Fitting a nanobody to a basic surface on a STAS domain protein

How can a binder grip a surface crowded with lysine and arginine? These side chains offer positive tips for salt bridges and long hydrocarbon stems for packing, but nearby glutamates complicate any simple matching of charge. Here the surface belongs to a STAS domain-containing protein from Chloroflexota, and the binder is a nanobody. All structures and binding effects below come from computation, not experiment.

Target sequence: MTPLHEEHVALPETILGGRDATTREELLSRFRAMPANSLLVLDLETVQFMDYSWADEIIASLLKASRKAKAPRFVVVRQPSISVSESIEAAVSLHGLTCVKVDSEGKASVLGNLSPSLRQTYDMAVARGQISAQDLPDALSPSTKSNRLKELERRGLLYRVGEEVIDGGGRRFIYEPVR

Starting nanobody: QVQLQESGGGLVAAGGSLRLSCAASGNTDKILATGWYRQAPGKERELVASIYANDFTIYADSVKGRFTISRDNAKNTVYLAMASLKPEDTAVYYCAASVIDLDIDGILDGRGFQYWGQGTQVTVSS

Computed backbone of the complex, before any changes:
Amino acid sequence: MTPLHEEHVALPETILGGRDATTREELLSRFRAMPANSLLVLDLETVQFMDYSWADEIIASLLKASRKAKAPRFVVVRQPSISVSESIEAAVSLHGLTCVKVDSEGKASVLGNLSPSLRQTYDMAVARGQISAQDLPDALSPSTKSNRLKELERRGLLYRVGEEVIDGGGRRFIYEPVR
Amino acid sequence: QVQLQESGGGLVAAGGSLRLSCAASGNTDKILATGWYRQAPGKERELVASIYANDFTIYADSVKGRFTISRDNAKNTVYLAMASLKPEDTAVYYCAASVIDLDIDGILDGRGFQYWGQGTQVTVSS
């Protein structure tokens, strides 16, 4: 099991769209150059204002780059204010994207549109630290359990940390939450 | 705006093969998912296969093992290779593209796609 390689970025107190194309280009270039299993952490603790246009230009663009990447690379935001969280949620929702937020107490949650069942599964992974199909309710078919975990992985909300061989020669993948 | 043009349809004998092409033009860098759907006369449109920008794929159960979806980014084209064709594969095949990151329900529903081609007829004779 290998922890994600973290790269931290701090941002200025006031962030407005269209004022710093260099920041967008630098962050995207930096993100694309990161090795597989890397996490770009946007430290938003000191950010007092972030307009919707910046959230769309930067955060949504980083998440799109994450979704397009063939190697797993992830993005989280840490300690956004309520108003900054609302800007991020509005921006990512228009694109169908989801973004992990980590609050000041270290609690991870998801901004954006995510079905109740997928959100519950992500929250279970956060609470447990790891998750596999074995942890999901027995009433669900094996394919439903696997598909929920794969969708969370595809969205960049879980990452694969291992696998185990099960009876009959199949494999069960083990995930950790992106946080 | 994104425009989609299907090609490669036609008449083929059962057991035969075809390859459909979906060429995209316009703002193609914004596409996050491309899908193939089909509609037989008197039936609802149904998913055949979909591919995300990172090459993650989804297949309908009825075509798994027989059909393959792939993408050529240099040509902005998504392909559907169809093998072991059966008469029940007869349908108009539509290409669709999304600039929204659709989950599996949005892919299965098909209603989440913003851009559609005109369709190409595939007819499989017995």
């Amino acid at each position: 099991m290998t922890p994600l390689h973290e790269e931290h970025v701090a941002l200025p107190e006031t962030i407005l769209g269209g004022r710093d194309a260099t920041t967008r280009e630098e962050l995207l270039s930096r993100f694309r150059a990161m090795p597989a299993n890397s996490l770009l952490v946007l430290d938003l603790e000191t950010v007092q204002f972030m307009d919707y246009s910046w959230a769309d230009e930067i955060i949504a663009s980083l998440l799109k780059a994450s979704r397009k990447a063939k190697a797993p690379r992830f993005v989280v935001v840490r300690q956004p204010s309520i108003s900054v969280s609302e800007s991020i949620e509005a921006a990512v929702s228009l694109h169908g994207l989801t973004c992990v937020k980590v609050d000041s107490e270290g609690k991870a949650s998801v901004l954006g549109n995510l079905s109740p069942s997928l959100r519950q599964t992500y929250d279970m992974a956060v609470a447990r630290g790891q998750i596999s199909a074995q942890d999901l309710p027995d009433a669900l078919s094996p394919s439903t359990k696997s598909n929920r975990l794969k969708e969370l992985e595809r969205r960049g909300l879980l990452y694969r940390v291992g696998e185990e061989v099960i009876d009959g020669g199949g494999r069960r993948f083990i995930y950790e939450p992106v946080r | 705006q994104v425009q989609l043009q299907e090609s490669g349809g036609g008449l083929v004998a059962a057991g035969g093969s075809l390859r459909l092409s979906c060429a995209a033009s316009g703002n193609t860098d914004k596409i996050l998912a491309t899908g193939w759907y089909r509609q037989a006369p008197g039936k609802e449109r149904e998913l055949v296969a979909s591919i995300y920008a990172n090459d993650f794929t989804i297949y309908a159960d009825s075509v798994k093992g027989r059909f393959t979806i792939s993408r050529d980014n240099a040509k902005n084209t998504v392909y559907l290779a169809m093998a072991s064709l059966k008469p029940e594969d007869t349908a108009v095949y539509y290409c669709a593209a999304s600039v929204i990151d659709l989950d599996i329900d949005g892919i299965l529903d098909g209603r989440g796609f913003q851009y559609w081609g005109q369709g190409t007829q595939v007819t499989v004779s017995s």

Numbering runs sequentially along each chain, without an antibody scheme. At the start, the nanobody's CDR1 and CDR2 meet target K68, while CDR2 and CDR3 flank target R154. Every mutation is in the nanobody, and each design is compared with the parent sequence, the best one so far.

What do A53F and F56W do in CDR2? The design is a better predicted binder and becomes the parent sequence. F53 extends alanine's contact with target K68 to K64 and R67, while W56 keeps target R154 and adds E153. Broader rings lying against long side chains plausibly outweigh the lost salt bridge from binder D55 to target K70, though neither mutation can be credited alone.

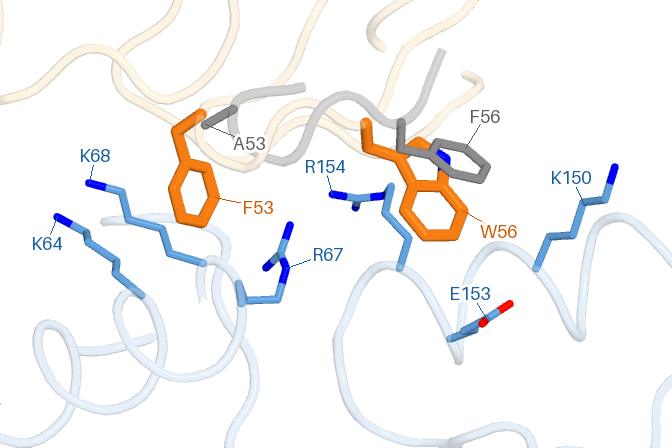
A53F and F56W near target K64, R67, K68, K150, E153 and R154, with old side chains gray, new ones orange and target residues blue. Only one of the repeated predictions is pictured each time, with dashes for its possible hydrogen bonds; the discussion ignores those that don't recur across predictions.

What follows from L32I in CDR1 with D101I and D103N in CDR3? They are predicted to diminish binding sharply, and no reliable complex emerges. In the parent sequence, L32 touches target H95, D103 lies near the like charge of target E151, and D101 forms salt bridges with target R67 and R154. Isoleucine cannot make those bridges, so D101I is the likeliest culprit.

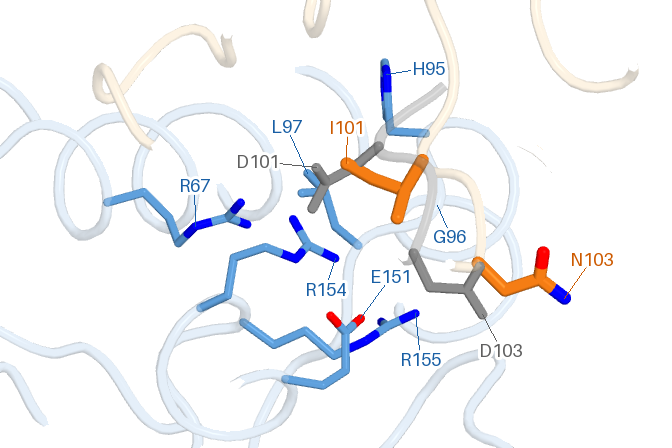
D101I and D103N, laid onto the earlier design's pose, near target R67, H95, E151, R154 and R155.

How does F53V fare with I104V in CDR3? This is a much poorer predicted binder, with no dependable placement. Valine lacks the ring that covered target K64, R67 and K68, while I104 only grazed target E151. Yet the smaller alanine worked at 53 initially, so lost bulk is an incomplete explanation.

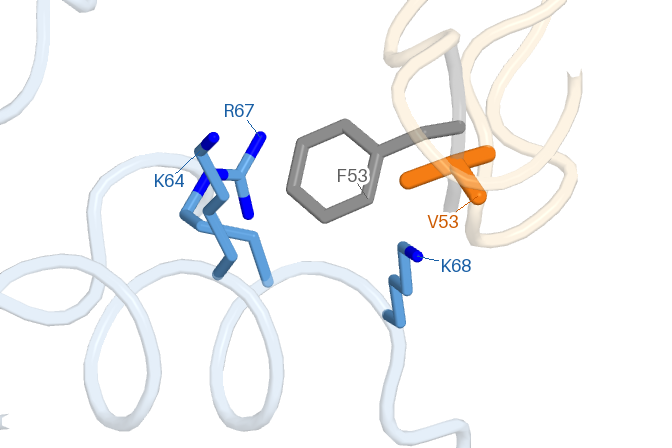
F53V near target K64, R67 and K68.

What about I104R alone? It is predicted to boost binding and is carried forward. Arginine reaches target N147, and binder D103 now rests against target E151. A long polar side chain seems to suit this polar stretch of helix, although it forms no salt bridge.

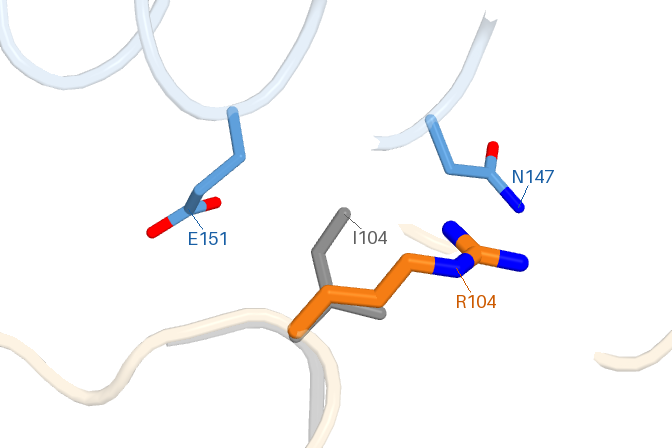
I104R near target N147 and E151.

What happens when F53A joins I100V and D103E in CDR3? Predicted binding is about unchanged, so the parent sequence stays. The longer E103 hydrogen-bonds to target S115, touches L118 and pairs with R155, while V100 sits against target H95. A53 gives up target K64 and R67, but binder D55 regains its salt bridge. Gains and losses may cancel.

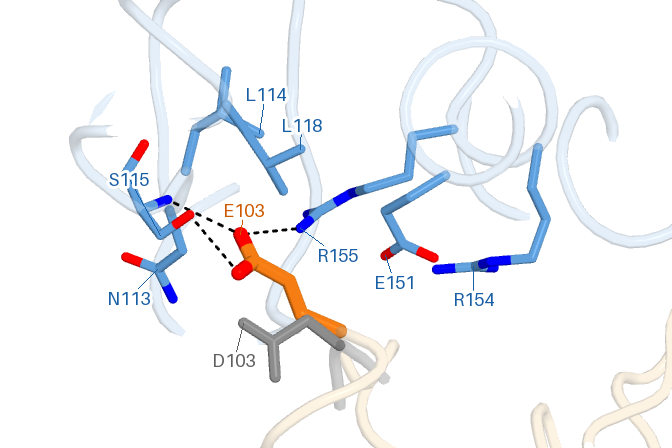
D103E near target S115, L118, E151 and R155.

And L32P with F53S? The result is a far poorer predicted binder that finds no convincing position. L32 had rested on target K64 and H95, and F53 on target K64, R67 and K68. Both surfaces shrink, and proline may also distort CDR1.

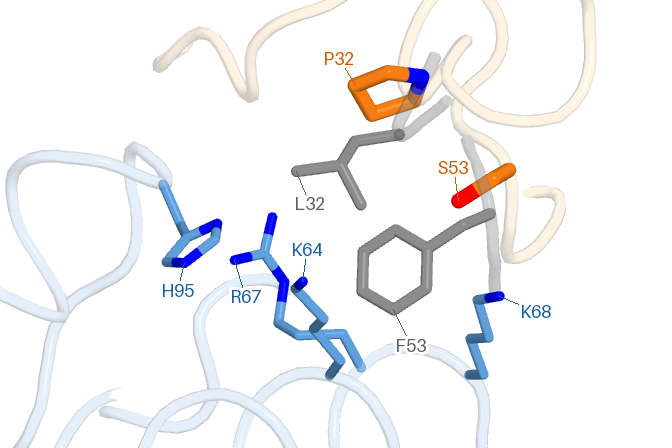
F53S and L32P near target K64, R67, K68 and H95.

What does K30D in CDR1 do alongside F53A and D103E? Together they are predicted to boost binding, and all three enter the parent sequence. E103 again hydrogen-bonds to the side chain and backbone of target S115, and A53 keeps only target K68. K30 had no stable contact and D30 merely brushes K68, but exchanging positive for negative charge plausibly helps beside the target's lysines.

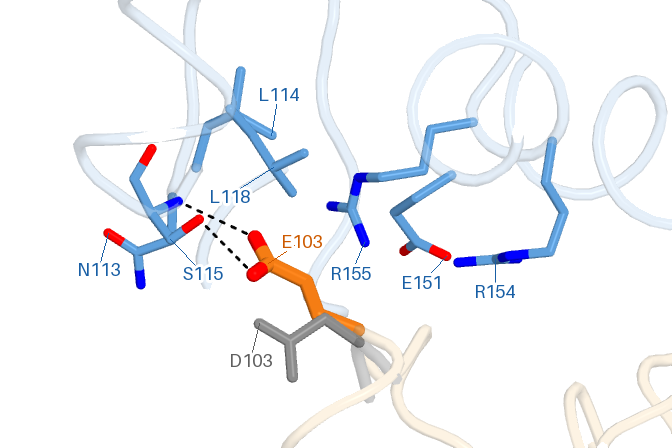
D103E near target S115, L118, E151 and R155.

How do W56Y and R104N compare? The design is a roughly equal predicted binder and is not kept. Tyrosine retains target K150 and R154 but loses E153, while asparagine trades target N147 for hydrogen bonds to E151. Another aromatic at 56 and another polar residue at 104 appear acceptable together.

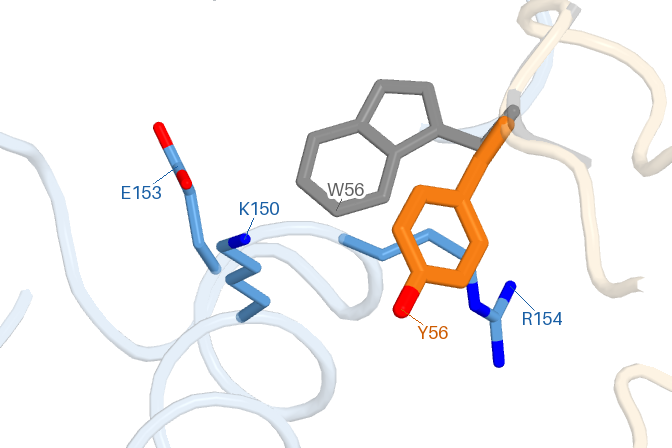
W56Y near target K150, E153 and R154.

What comes of Y52V in CDR2 with I100V? Predicted binding is greatly diminished. The valines still touch target R154 and H95, respectively, but binder D101 loses its contact with target R67 and a hydrogen bond to R155. The tyrosine ring may support the surrounding interface in a way valine cannot.

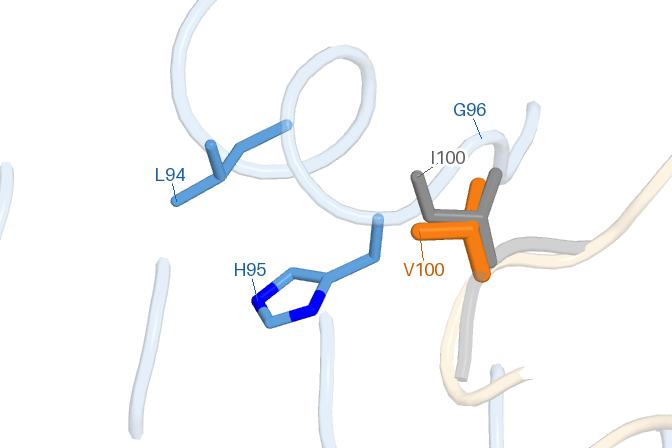
I100V near target L94, H95 and G96.

What does N54Y do in CDR2? It makes a poorer predicted binder. Asparagine lay against target K68, whereas tyrosine hydrogen-bonds to target R67 and reaches P72 and R154. Meanwhile binder D29 and A53 lose their contacts with K68, and binder D101 its hydrogen bond to target R155. The large ring seems to win its contacts by shifting its neighbors.

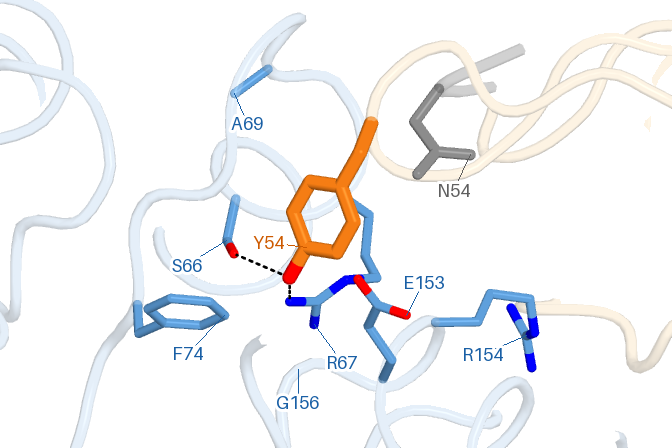
N54Y near target R67, A69, E153 and R154.

What is the effect of Y52R with V99L and I100T in CDR3? They are predicted to diminish binding strongly. Positions 99 and 100 stay beside target H95 much as before. R52 gains a salt bridge with target E151 but puts positive charge next to R154, a likely cost, and binder D101 again loses contacts with target R67 and R155.

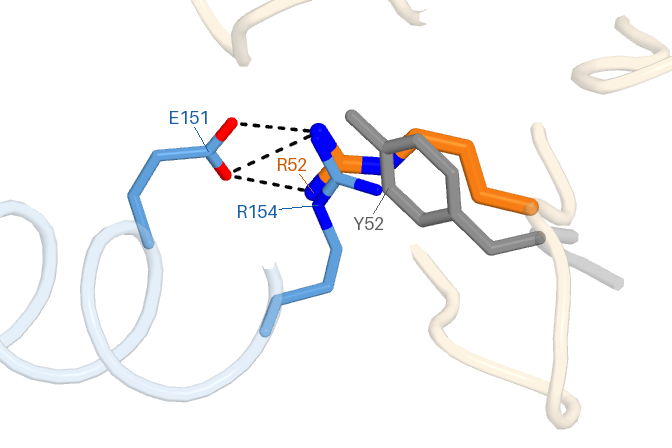
Y52R near target E151 and R154.

What does I100V do by itself? Predicted binding holds about level, and I100 stays. Valine still meets target H95, so the extra carbon seems dispensable. This points to Y52V as the cause of the earlier loss, and suggests that K30D distinguished the two designs that introduced F53A and D103E.

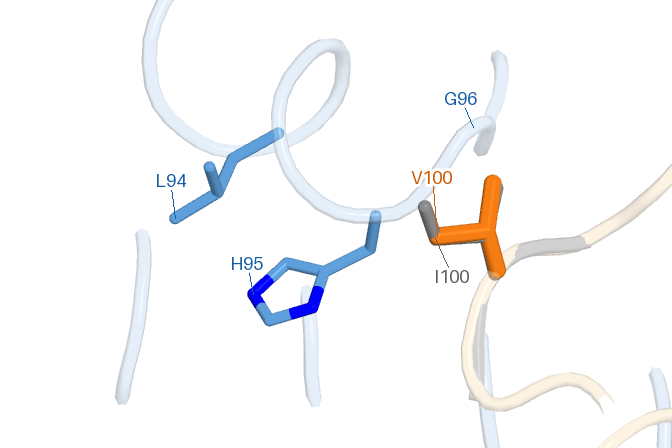
I100V near target L94, H95 and G96.

How does I31D in CDR1 fare with L102H in CDR3? The design is a far poorer predicted binder, with no trustworthy complex. I31 only skimmed target K68, and L102 bonded to target R154 through its backbone. These contacts do not explain the loss, though both hydrophobic side chains may help shape their loops.

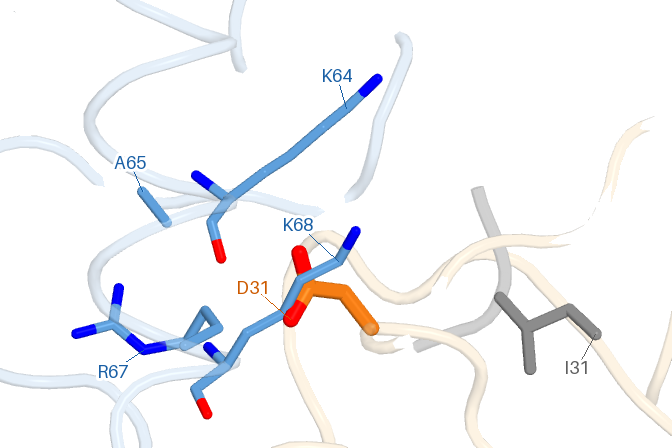
I31D, laid onto the earlier design's pose, near target K64, A65, R67 and K68.

What about D101Y with L102S? This pair is predicted to diminish binding severely, leaving the placement uncertain. Tyrosine cannot replace the salt bridges from D101 to target R154 and R155. Serine could in principle keep the backbone bond of L102, but its share of the loss is unknown.

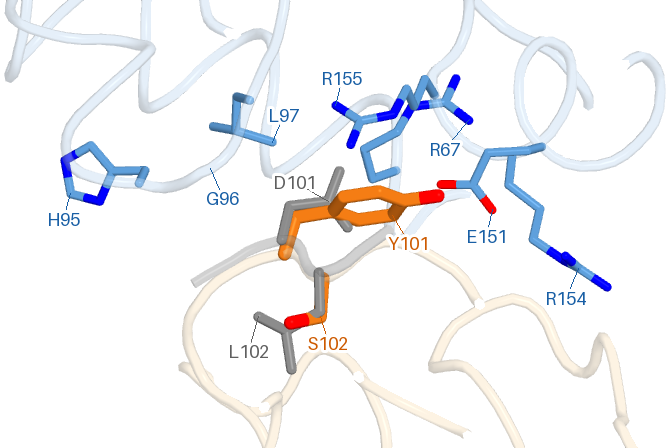
D101Y and L102S near target R67, H95, R154 and R155.

What do G106F and L108E contribute in CDR3? They yield a better predicted binder, which becomes the parent sequence. Neither position touches the target steadily, before or after, but binder R104 gains a backbone hydrogen bond to target E151. The benefit may be indirect, through loop shape or overall charge.

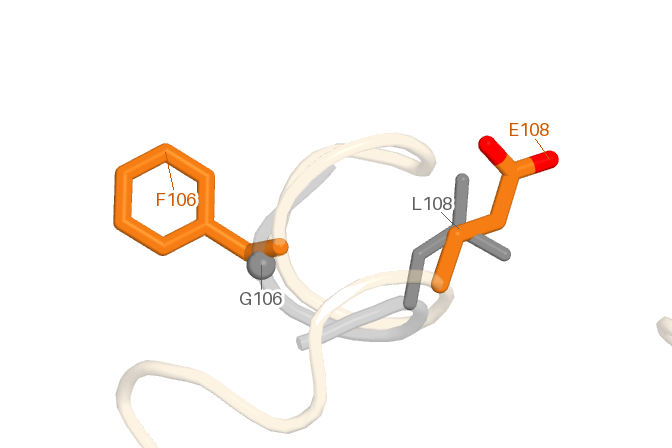
G106F and L108E, with no target residue close enough to be drawn.

What happens with D55Y in CDR2 plus E103L and R104A? The design is a much poorer predicted binder. Y55 still touches target K70 but cannot form the salt bridge, L103 leaves target S115 for E151 and R155, and A104 loses target N147 and the bond to E151. Several polar links vanish together, so no single mutation can be blamed.

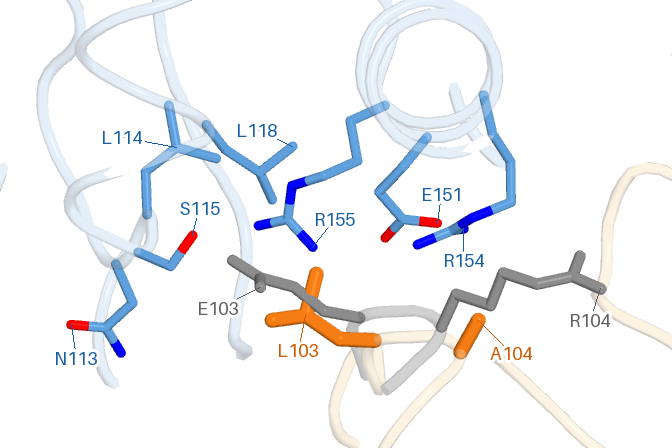
E103L and R104A near target S115, L118, E151 and R155.

How do W56E and D101W fare? They are predicted to diminish binding greatly. E56 forms salt bridges with target K150 and R154 but gives up the broad ring. W101 keeps the backbone bond to target H95 yet loses the salt bridges to R154 and R155, and binder E103 lets go of target S115. Acid and aromatic apparently cannot trade places.

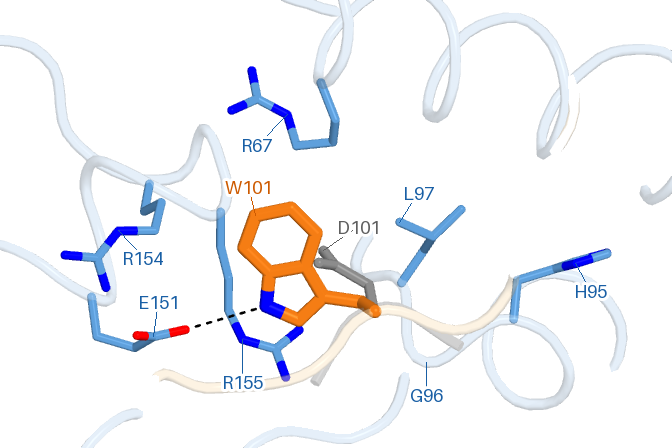
D101W near target R67, H95, E151, R154 and R155.

The best design overall carries K30D, F56W, D103E, I104R, G106F and L108E. It is a far better predicted binder than the start, with a confidently modelled interface.

Final nanobody: QVQLQESGGGLVAAGGSLRLSCAASGNTDDILATGWYRQAPGKERELVASIYANDWTIYADSVKGRFTISRDNAKNTVYLAMASLKPEDTAVYYCAASVIDLERDFIEDGRGFQYWGQGTQVTVSS

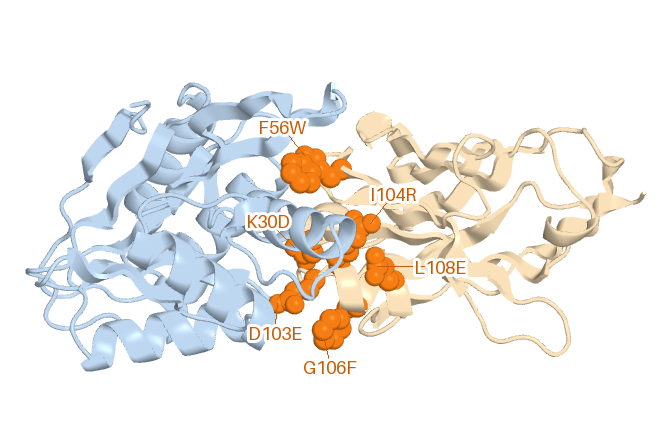
The final complex, with the target pale blue, the binder pale orange and side chains that differ from the start as orange spheres.

For this target, the predictions favor acids and aromatics in specific places. Binder D101 appears central, pairing with target R154 and R155 while its backbone bonds to H95. Every design replacing it loses heavily, although each carries other mutations too. Binder Y52 and an aromatic at 56 cover target R154, D55 pairs with target K70, and E103 reaches target S115. Binder position 104 suits a polar side chain near target N147 and E151, position 100 accepts isoleucine or valine, and an acid at 30 seems helpful.

The predictions also favor keeping binder I31, L32 and L102, alanine or phenylalanine at 53, and asparagine at 54. They argue against removing the ring at 52, adding one at 54, or giving up established polar links merely to gain new contacts.